A helical minibinder against a DUF4180 domain

The target was a DUF4180 domain-containing protein from the Bacteroidota/Chlorobiota group. Its binding site was a mostly helical surface on which aromatic and aliphatic side chains lay between acidic and basic ones.

Target sequence: MDVSVTIERKEQYLRVIVSGENTLTNVLAYMDEIYKACLTQNVNHVLIEERLTGPNLDTFDVFEVVIKNFGRARTLGLRIAYVDLNADHSKRGLKFAENLAHIRGVNVAVFTDTETANPWLLQDLPGCAA

Starting binder, 90 residues: MSEEEERERQEEEADERMYEIVKRFRKIFERFKEKQEENGDKRAERKIDELEDQFEKYALQFMAADEDKQEDVEKKLLKMIKKFLKLADQ

Predicted starting complex, target first:
């Protein structure tokens, strides 16, 4: 796997930090690691902080990522806050991916900073003050 | 067959059809981008953006649509493919 994935267990969610090259292969690989961790730790709230280098995945790769992953996200009942921390990336592809995922029943929202993502992720959990 | 099983079957069929359409669009996008890089044409960036917008719009409509409406959306996508093939070959 040519991508670095660090998974931190927080009290009620997983914080996932991803670095490496922005390729279809690397994105599919790190998502496999996330699903494994959610299953083994019995956690369904995920904050993804993506710090991948290189240009955005193109529209067609985005389509493939969503199509290959929505089933597991839906089956596990995941709530996913996805944060793209590469300032050079356009937000347009993120919106397409979010819309596709919603059509397939995935509880995901896309963000460009952790400060807005975190309260959205946690708003449905007990004892959360945001 | 339960309602959930029927929905999943329809999703799988739509995904397979859309995946084939995606492969056709990818080839056309690559050819069109190569030609625009050769010409250095700034209007090409707007055309590429417009094509991506239209593809995204119809892909979402296709994925959300009932089976009978998927064919209409697919026809629009295929017309776009033909139009862009002509532009790429000029």
């Amino acid at each position: 796997m040519d991508v670095s994935v660090t998974i931190e267990r927080k009290e009620q969610y997983l914080r996932v930090i991803v670095s490496g090259e922005n390729t279809l292969t690397n994105v599919l690989a790190y998502m496999d690691e996330i699903y494994k961790a959610c299953l083994t730790q019995n956690v369904n709230h995920v904050l993804i902080e993506e710090r991948l280098t290189g240009p955005n995945l193109d529209t067609f790769d985005v389509f493939e990522v969503v199509i290959k992953n929505f089933g597991r996200a839906r089956t596990l009942g995941l709530r996913i806050a996805y944060v793209d921390l590469n300032a050079d990336h356009s937000k347009r592809g993120l919106k397409f991916a979010e819309n596709l995922a919603h059509i397939r029943g995935v509880n995901v929202a896309v963000f460009t900073d952790t400060e807005t993502a975190n309260p959205w992720l946690l708003q449905d959990l007990p004892g959360c003050a945001a | 067959m339960s309602e959930e099983e029927e929905r999943e079957r329809q999703e799988e069929e739509a995904d397979e059809r859309m995946y084939e359409i995606v492969k056709r669009f990818r080839k056309i996008f690559e050819r069109f981008k190569e030609k625009q890089e050769e010409n250095g044409d700034k209007r090409a960036e707007r055309k590429i953006d417009e094509l991506e917008d239209q593809f995204e719009k119809y892909a979402l409509q296709f994925m959300a649509a009932d089976e009978d409406k998927q064919e209409d959306v697919e026809k629009k996508l295929l017309k776009m493919i033909k139009k862009f093939l002509k532009l790429a070959d000029q």

The binder engaged the site with two helices. Helix 1 ran from the target's basic R74 and R104, past I67, F63 and F60, to the acidic D58 and D61. Helix 2 met the target's T59, F60, F63, R92, F96, N99, L100, I103 and R104. Each candidate was made by mutating the working design, the best so far, and was compared with it. All structures and effects were computed, and none was measured experimentally.

The first candidate, F55I in helix 2, had lower predicted affinity. The binder's phenylalanine had rested against target T59 and F60, whereas isoleucine reached only F60. A shorter, branched side chain probably could not cover the same surface as the flat ring.

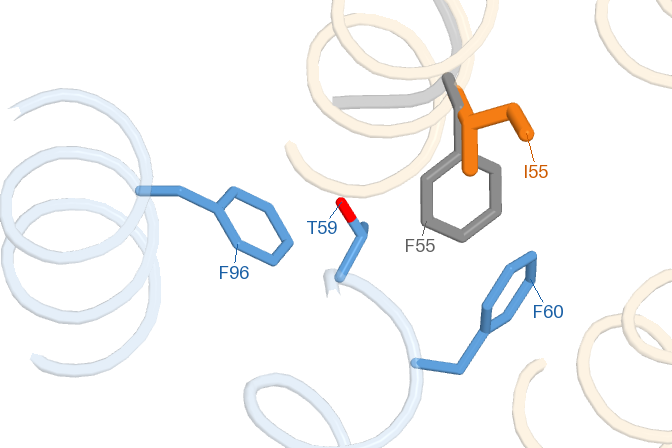
F55I beside target T59, F60 and F96, with the old side chain gray, the new one orange and target residues blue. These views use one predicted model apiece and draw its polar contacts as dashes; some don't hold up in repeat predictions, and the text doesn't count them.

L60S, also in helix 2, was computed to be unfavorable. Leucine had nestled among target F96, N99, L100 and I103. Serine formed a hydrogen bond to N99 but gave up that packing, apparently a poor exchange on so nonpolar a patch.

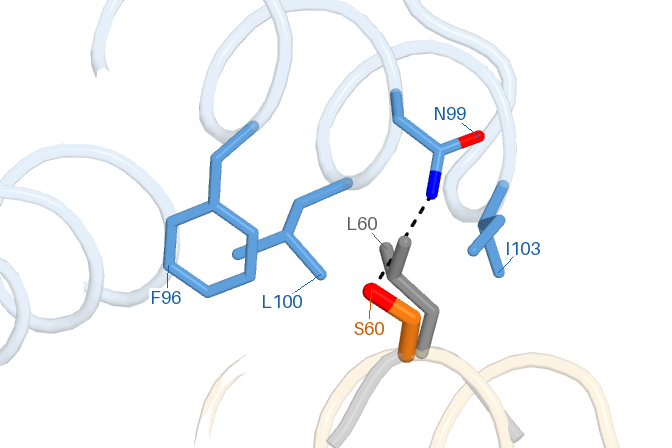
L60S with target F96, N99, L100 and I103.

A64W, a turn farther along, was expected to reduce affinity. Tryptophan touched target I103 just as alanine had, and binder E52 gained contact with target T59. The large ring found no new partner, though the contacts gave no clear cause for the decline.

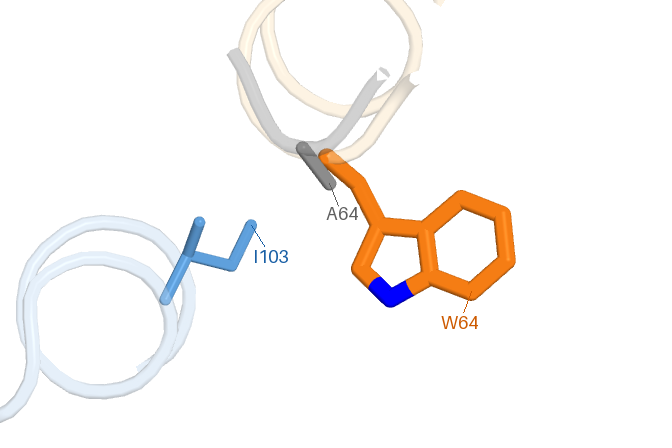
A64W next to target I103.

The double mutation M18A/L60T was predicted to be damaging. In helix 1, alanine kept methionine's contact with target F63, but threonine at binder position 60 only grazed target F96, L100 and I103. New contacts from binder Y19 to target K68 and binder A59 to target F63 did not compensate. Loss of the leucine's packing was a plausible cause, as with serine, although M18A may have contributed.

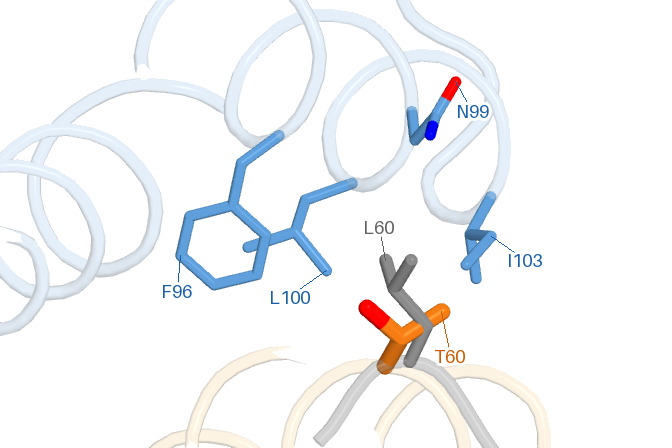
L60T among target F96, N99, L100 and I103.

With E8L/E11L, early in helix 1, the model judged the binder less likely to bind. Position 8 had no lasting target contact as either residue. Binder E11 had formed a salt bridge with target R74 and lain against R104; leucine lost the bridge and only brushed R104, while binder M63 picked up target I67. Leucines probably suited this charged edge poorly, but their separate effects were unknown.

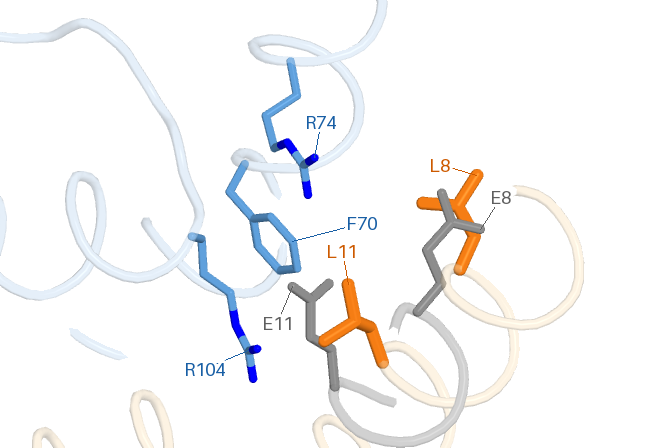
E8L/E11L with target F70, R74 and R104.

D15T left predicted affinity about the same, and the working design was kept. Threonine preserved this helix 1 position's packing against target I67 and replaced the salt bridge to target R104 with a hydrogen bond. A neutral polar partner seemed sufficient for the arginine here.

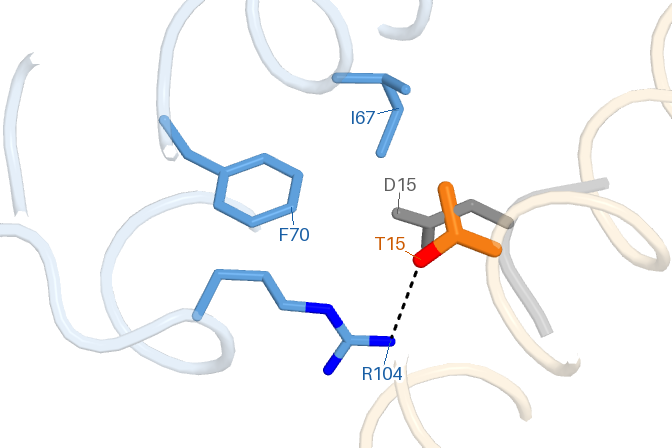
D15T with target I67, F70 and R104.

The neighboring A14D was computed to be unfavorable. Both alanine and aspartate made only glancing contact with target R104, so the added charge earned no salt bridge. Aspartate's weak helix propensity may have mattered, but the contacts did not show why it fared worse.

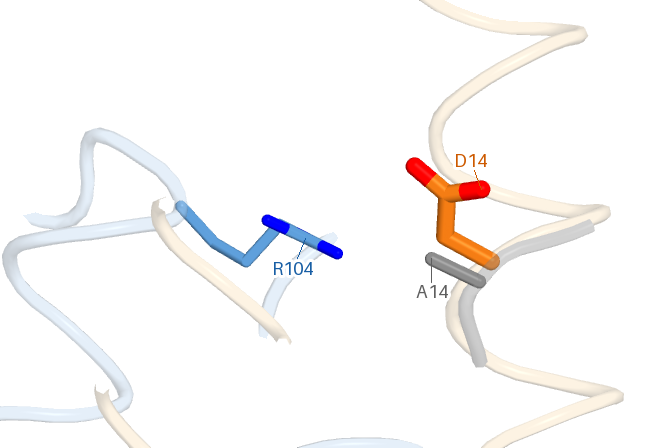
A14D near target R104.

Predicted affinity was also lower for A59L in helix 2. Alanine had scarcely reached target F96, while leucine packed against both F63 and F96 of the target. Binder Y19 also met target F63, and binder E52 hydrogen-bonded to target T59. These gains left the outcome unexplained; perhaps the extra bulk disturbed how the helices sat on the site.

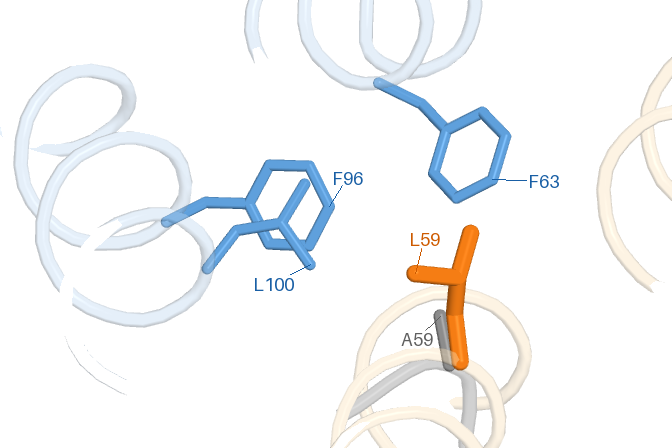
A59L with target F63, F96 and L100.

R26K/E56Q was expected to enhance affinity and became the working design. In helix 1, lysine retained arginine's salt bridges to target D58 and D61 and its packing on F60. In helix 2, glutamine retained glutamate's hydrogen bond to target T59 and its packing on T59 and F96. Removing a charge beside an aromatic ring might have eased burial, but the contacts were unchanged and neither mutation could be credited alone.

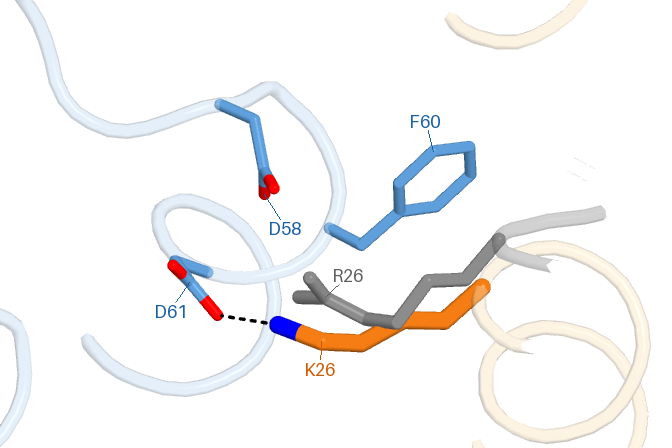
R26K with target D58, F60 and D61.

M63F in helix 2 was predicted to be tolerated, without benefit, and was not adopted. Methionine had packed against target F63, L100 and I103 and made a backbone hydrogen bond with R104. The ring kept target F63 and L100 and added packing on I67 and R104, but lost I103 and the hydrogen bond. Elsewhere, binder Y19 gained target K68, while binder K26 and A64 lost target D58 and I103, respectively. The changes apparently balanced.

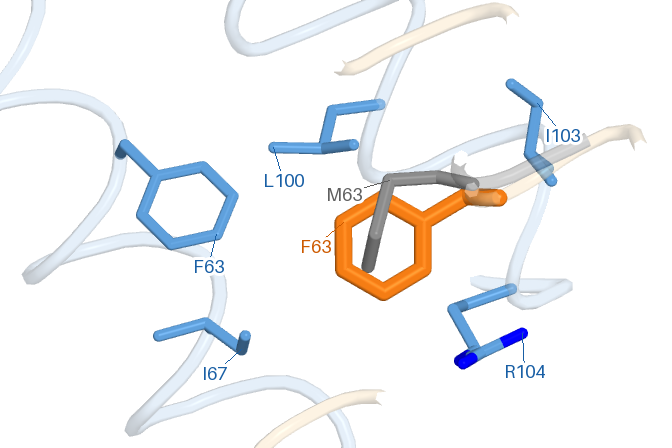
M63F with target F63, I67, L100, I103 and R104.

E11Y was computed to be roughly neutral and was likewise left out. Tyrosine lay against target R74 and R104, as aromatic rings often do with arginine, and binder E8 took over the salt bridge to R74. Binder Y19 gained target I67, while binder D15 and M63 lost target F70 and I103, respectively. The substitute bridge, unavailable in E8L/E11L, may explain why E11 could be spared here.

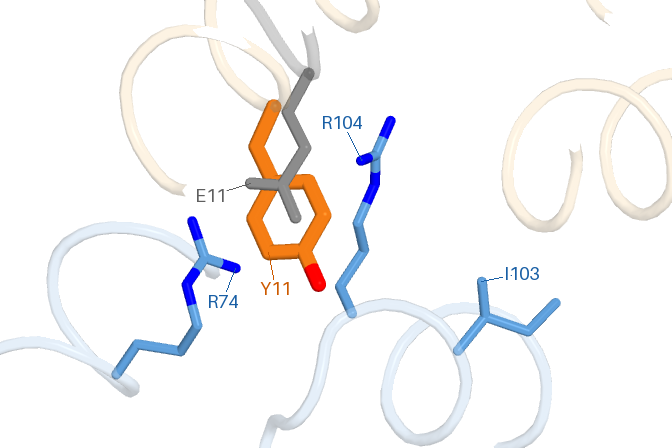
E11Y with target R74, I103 and R104.

Q56L made the design less likely to bind, by the model. Leucine still packed against target T59 and F96 but could not hydrogen-bond to T59, a role that passed to binder E52. Binder K26 lost its bridge to target D58, and binder F55 and A59 lost target T59 and F96, respectively. Position 56 seemed to need the polar tip that glutamate and glutamine shared.

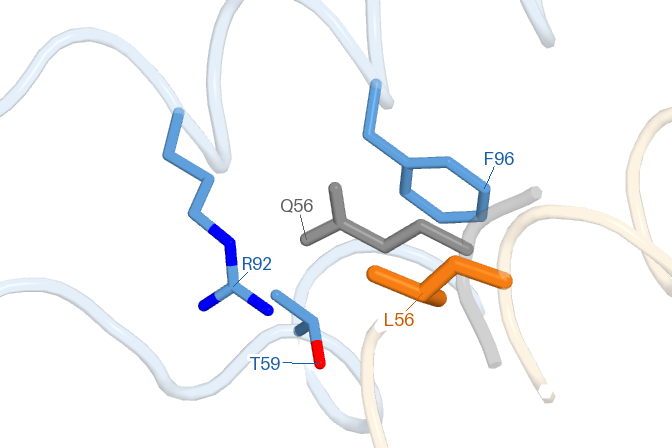
Q56L with target T59, R92 and F96.

L60M/M63Q, both in helix 2, was expected to reduce affinity. Methionine at position 60 kept all of leucine's partners. Glutamine at position 63 lay against target L100, I103 and R104 and hydrogen-bonded to R104, but no longer reached target F63, which binder A59 now touched; binder Y19 also met target K68. A polar amide may have fitted this hydrophobic center badly, though methionine's greater flexibility at position 60 could also have been costly.

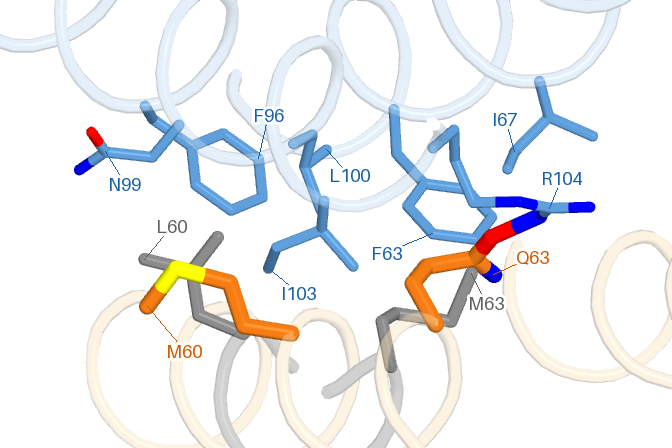
L60M/M63Q with target F63, I67, F96, N99, L100, I103 and R104.

K47Y in helix 2 was predicted to be advantageous and was carried forward. Neither lysine nor tyrosine had any persistent contact with the target, yet binder E52 gained hydrogen bonds to the side chain and backbone of target T59. Any benefit was presumably indirect, perhaps through the packing or position of the helix.

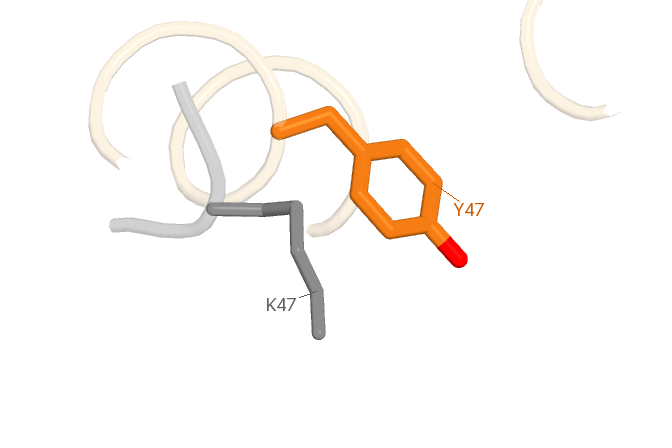
K47Y, with no target residue close enough to be drawn.

M63F, tried again on the design containing Y47, once more made little difference to predicted affinity and was set aside. The ring kept methionine's packing on target F63, L100 and I103 and extended to I67 and R104. However, the backbone hydrogen bond with R104 disappeared, as did the contact of binder A64 with target I103. Either large hydrophobic residue seemed able to fill this position.

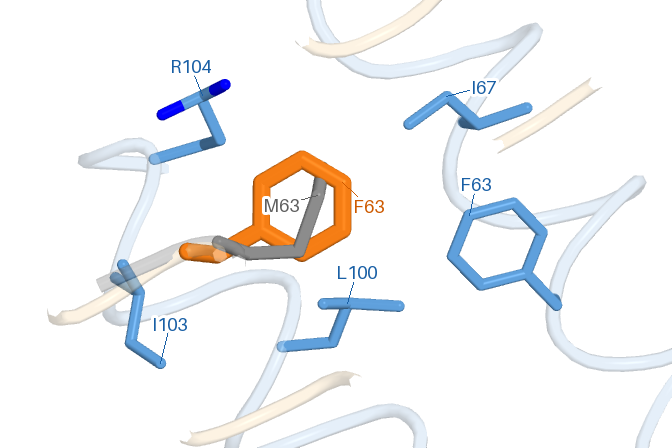
M63F in the Y47 background, with target F63, I67, L100, I103 and R104.

E52Q was predicted to be tolerated but gave no gain, so glutamate stayed. At this helix 2 position, glutamine kept the hydrogen bond to the backbone of target T59 and the packing on T59 and F60, losing only the bond to the threonine side chain. Neither that bond nor the negative charge appeared essential.

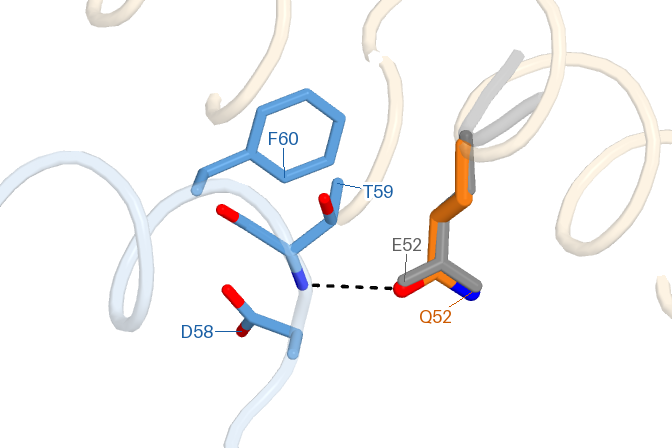
E52Q with target D58, T59 and F60.

For A14R, predicted affinity was lower. Arginine lost even alanine's faint contact with target R104. Binder Y19 gained a hydrogen bond to target E64, but binder E52 lost its bonds to target T59 and its packing on F60, suggesting a shifted pose. Since aspartate had also been unfavorable, charge repulsion alone was an incomplete explanation; position 14 may simply have favored a small, uncharged residue.

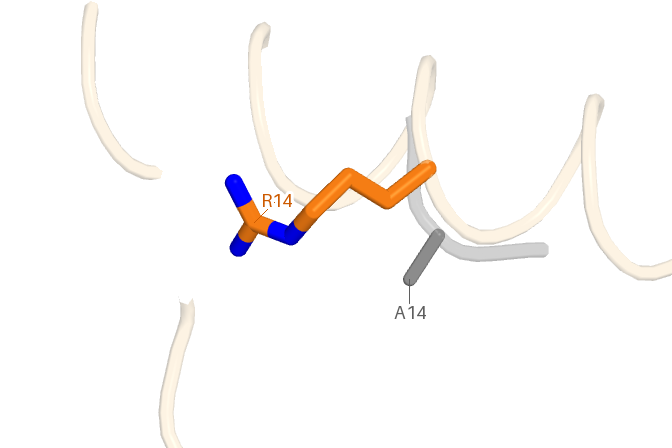
A14R, with the old binder laid onto the new pose and no target residue close enough to be drawn.

V22S in helix 1 was computed to be favorable and entered the working design. Valine had touched target F60 and F63, whereas serine touched only F63. Meanwhile, binder Y19 formed a hydrogen bond to target E64, and binder M63 reached target F70. The smaller side chain may have let the helices settle differently against the target, making up for the lost contact.

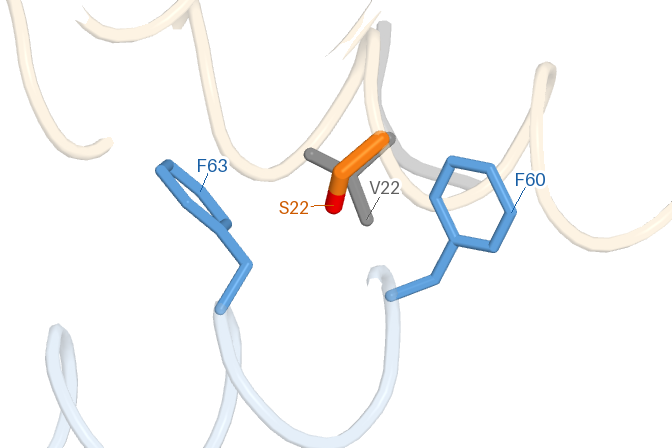
V22S beside target F60 and F63.

That candidate was the best overall. It carried V22S/R26K/K47Y/E56Q, had a confidently modelled interface, and was predicted to be far more favorable than the starting design.

Final binder: MSEEEERERQEEEADERMYEISKRFKKIFERFKEKQEENGDKRAERYIDELEDQFQKYALQFMAADEDKQEDVEKKLLKMIKKFLKLADQ

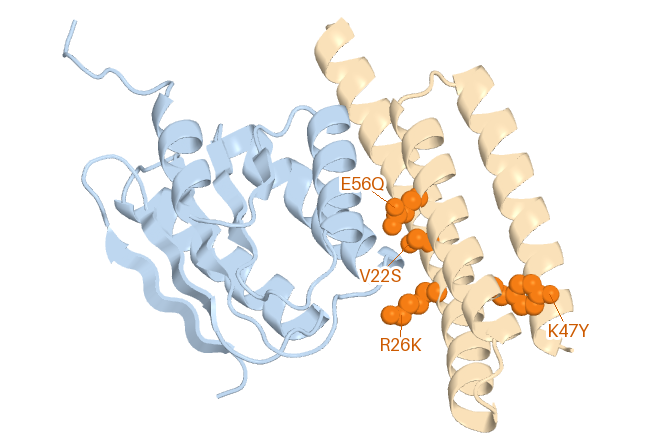
The final complex, with the target pale blue, the binder pale orange and side chains that differ from the start as orange spheres.

The predictions favored a hydrophobic center with polar partners around it. Binder L60 covered target F96, L100 and I103, and no candidate that replaced it did as well. Binder F55 spanned target T59, F60, F63 and F96, while binder position 63 accepted methionine or phenylalanine against target F63 and L100. Binder F25, F29 and L51 surrounded target F60, and binder M18 met target F63, though their individual contributions were not tested.

Around this center, the favored design offered target T59 hydrogen-bonding side chains at binder positions 52 and 56, and target D58 and D61 a basic residue at binder position 26. Target R74 and R104 were served by acids at binder positions 11 and 15, with tyrosine and threonine, respectively, tolerated instead. The model also preferred serine at binder position 22 and tyrosine at 47, outside the interface. It disfavored shrinking F55 or L60, making Q56 nonpolar, and replacing the binder's alanines with charged residues at position 14 or bulky ones at 59 and 64, even where the bulk added contacts.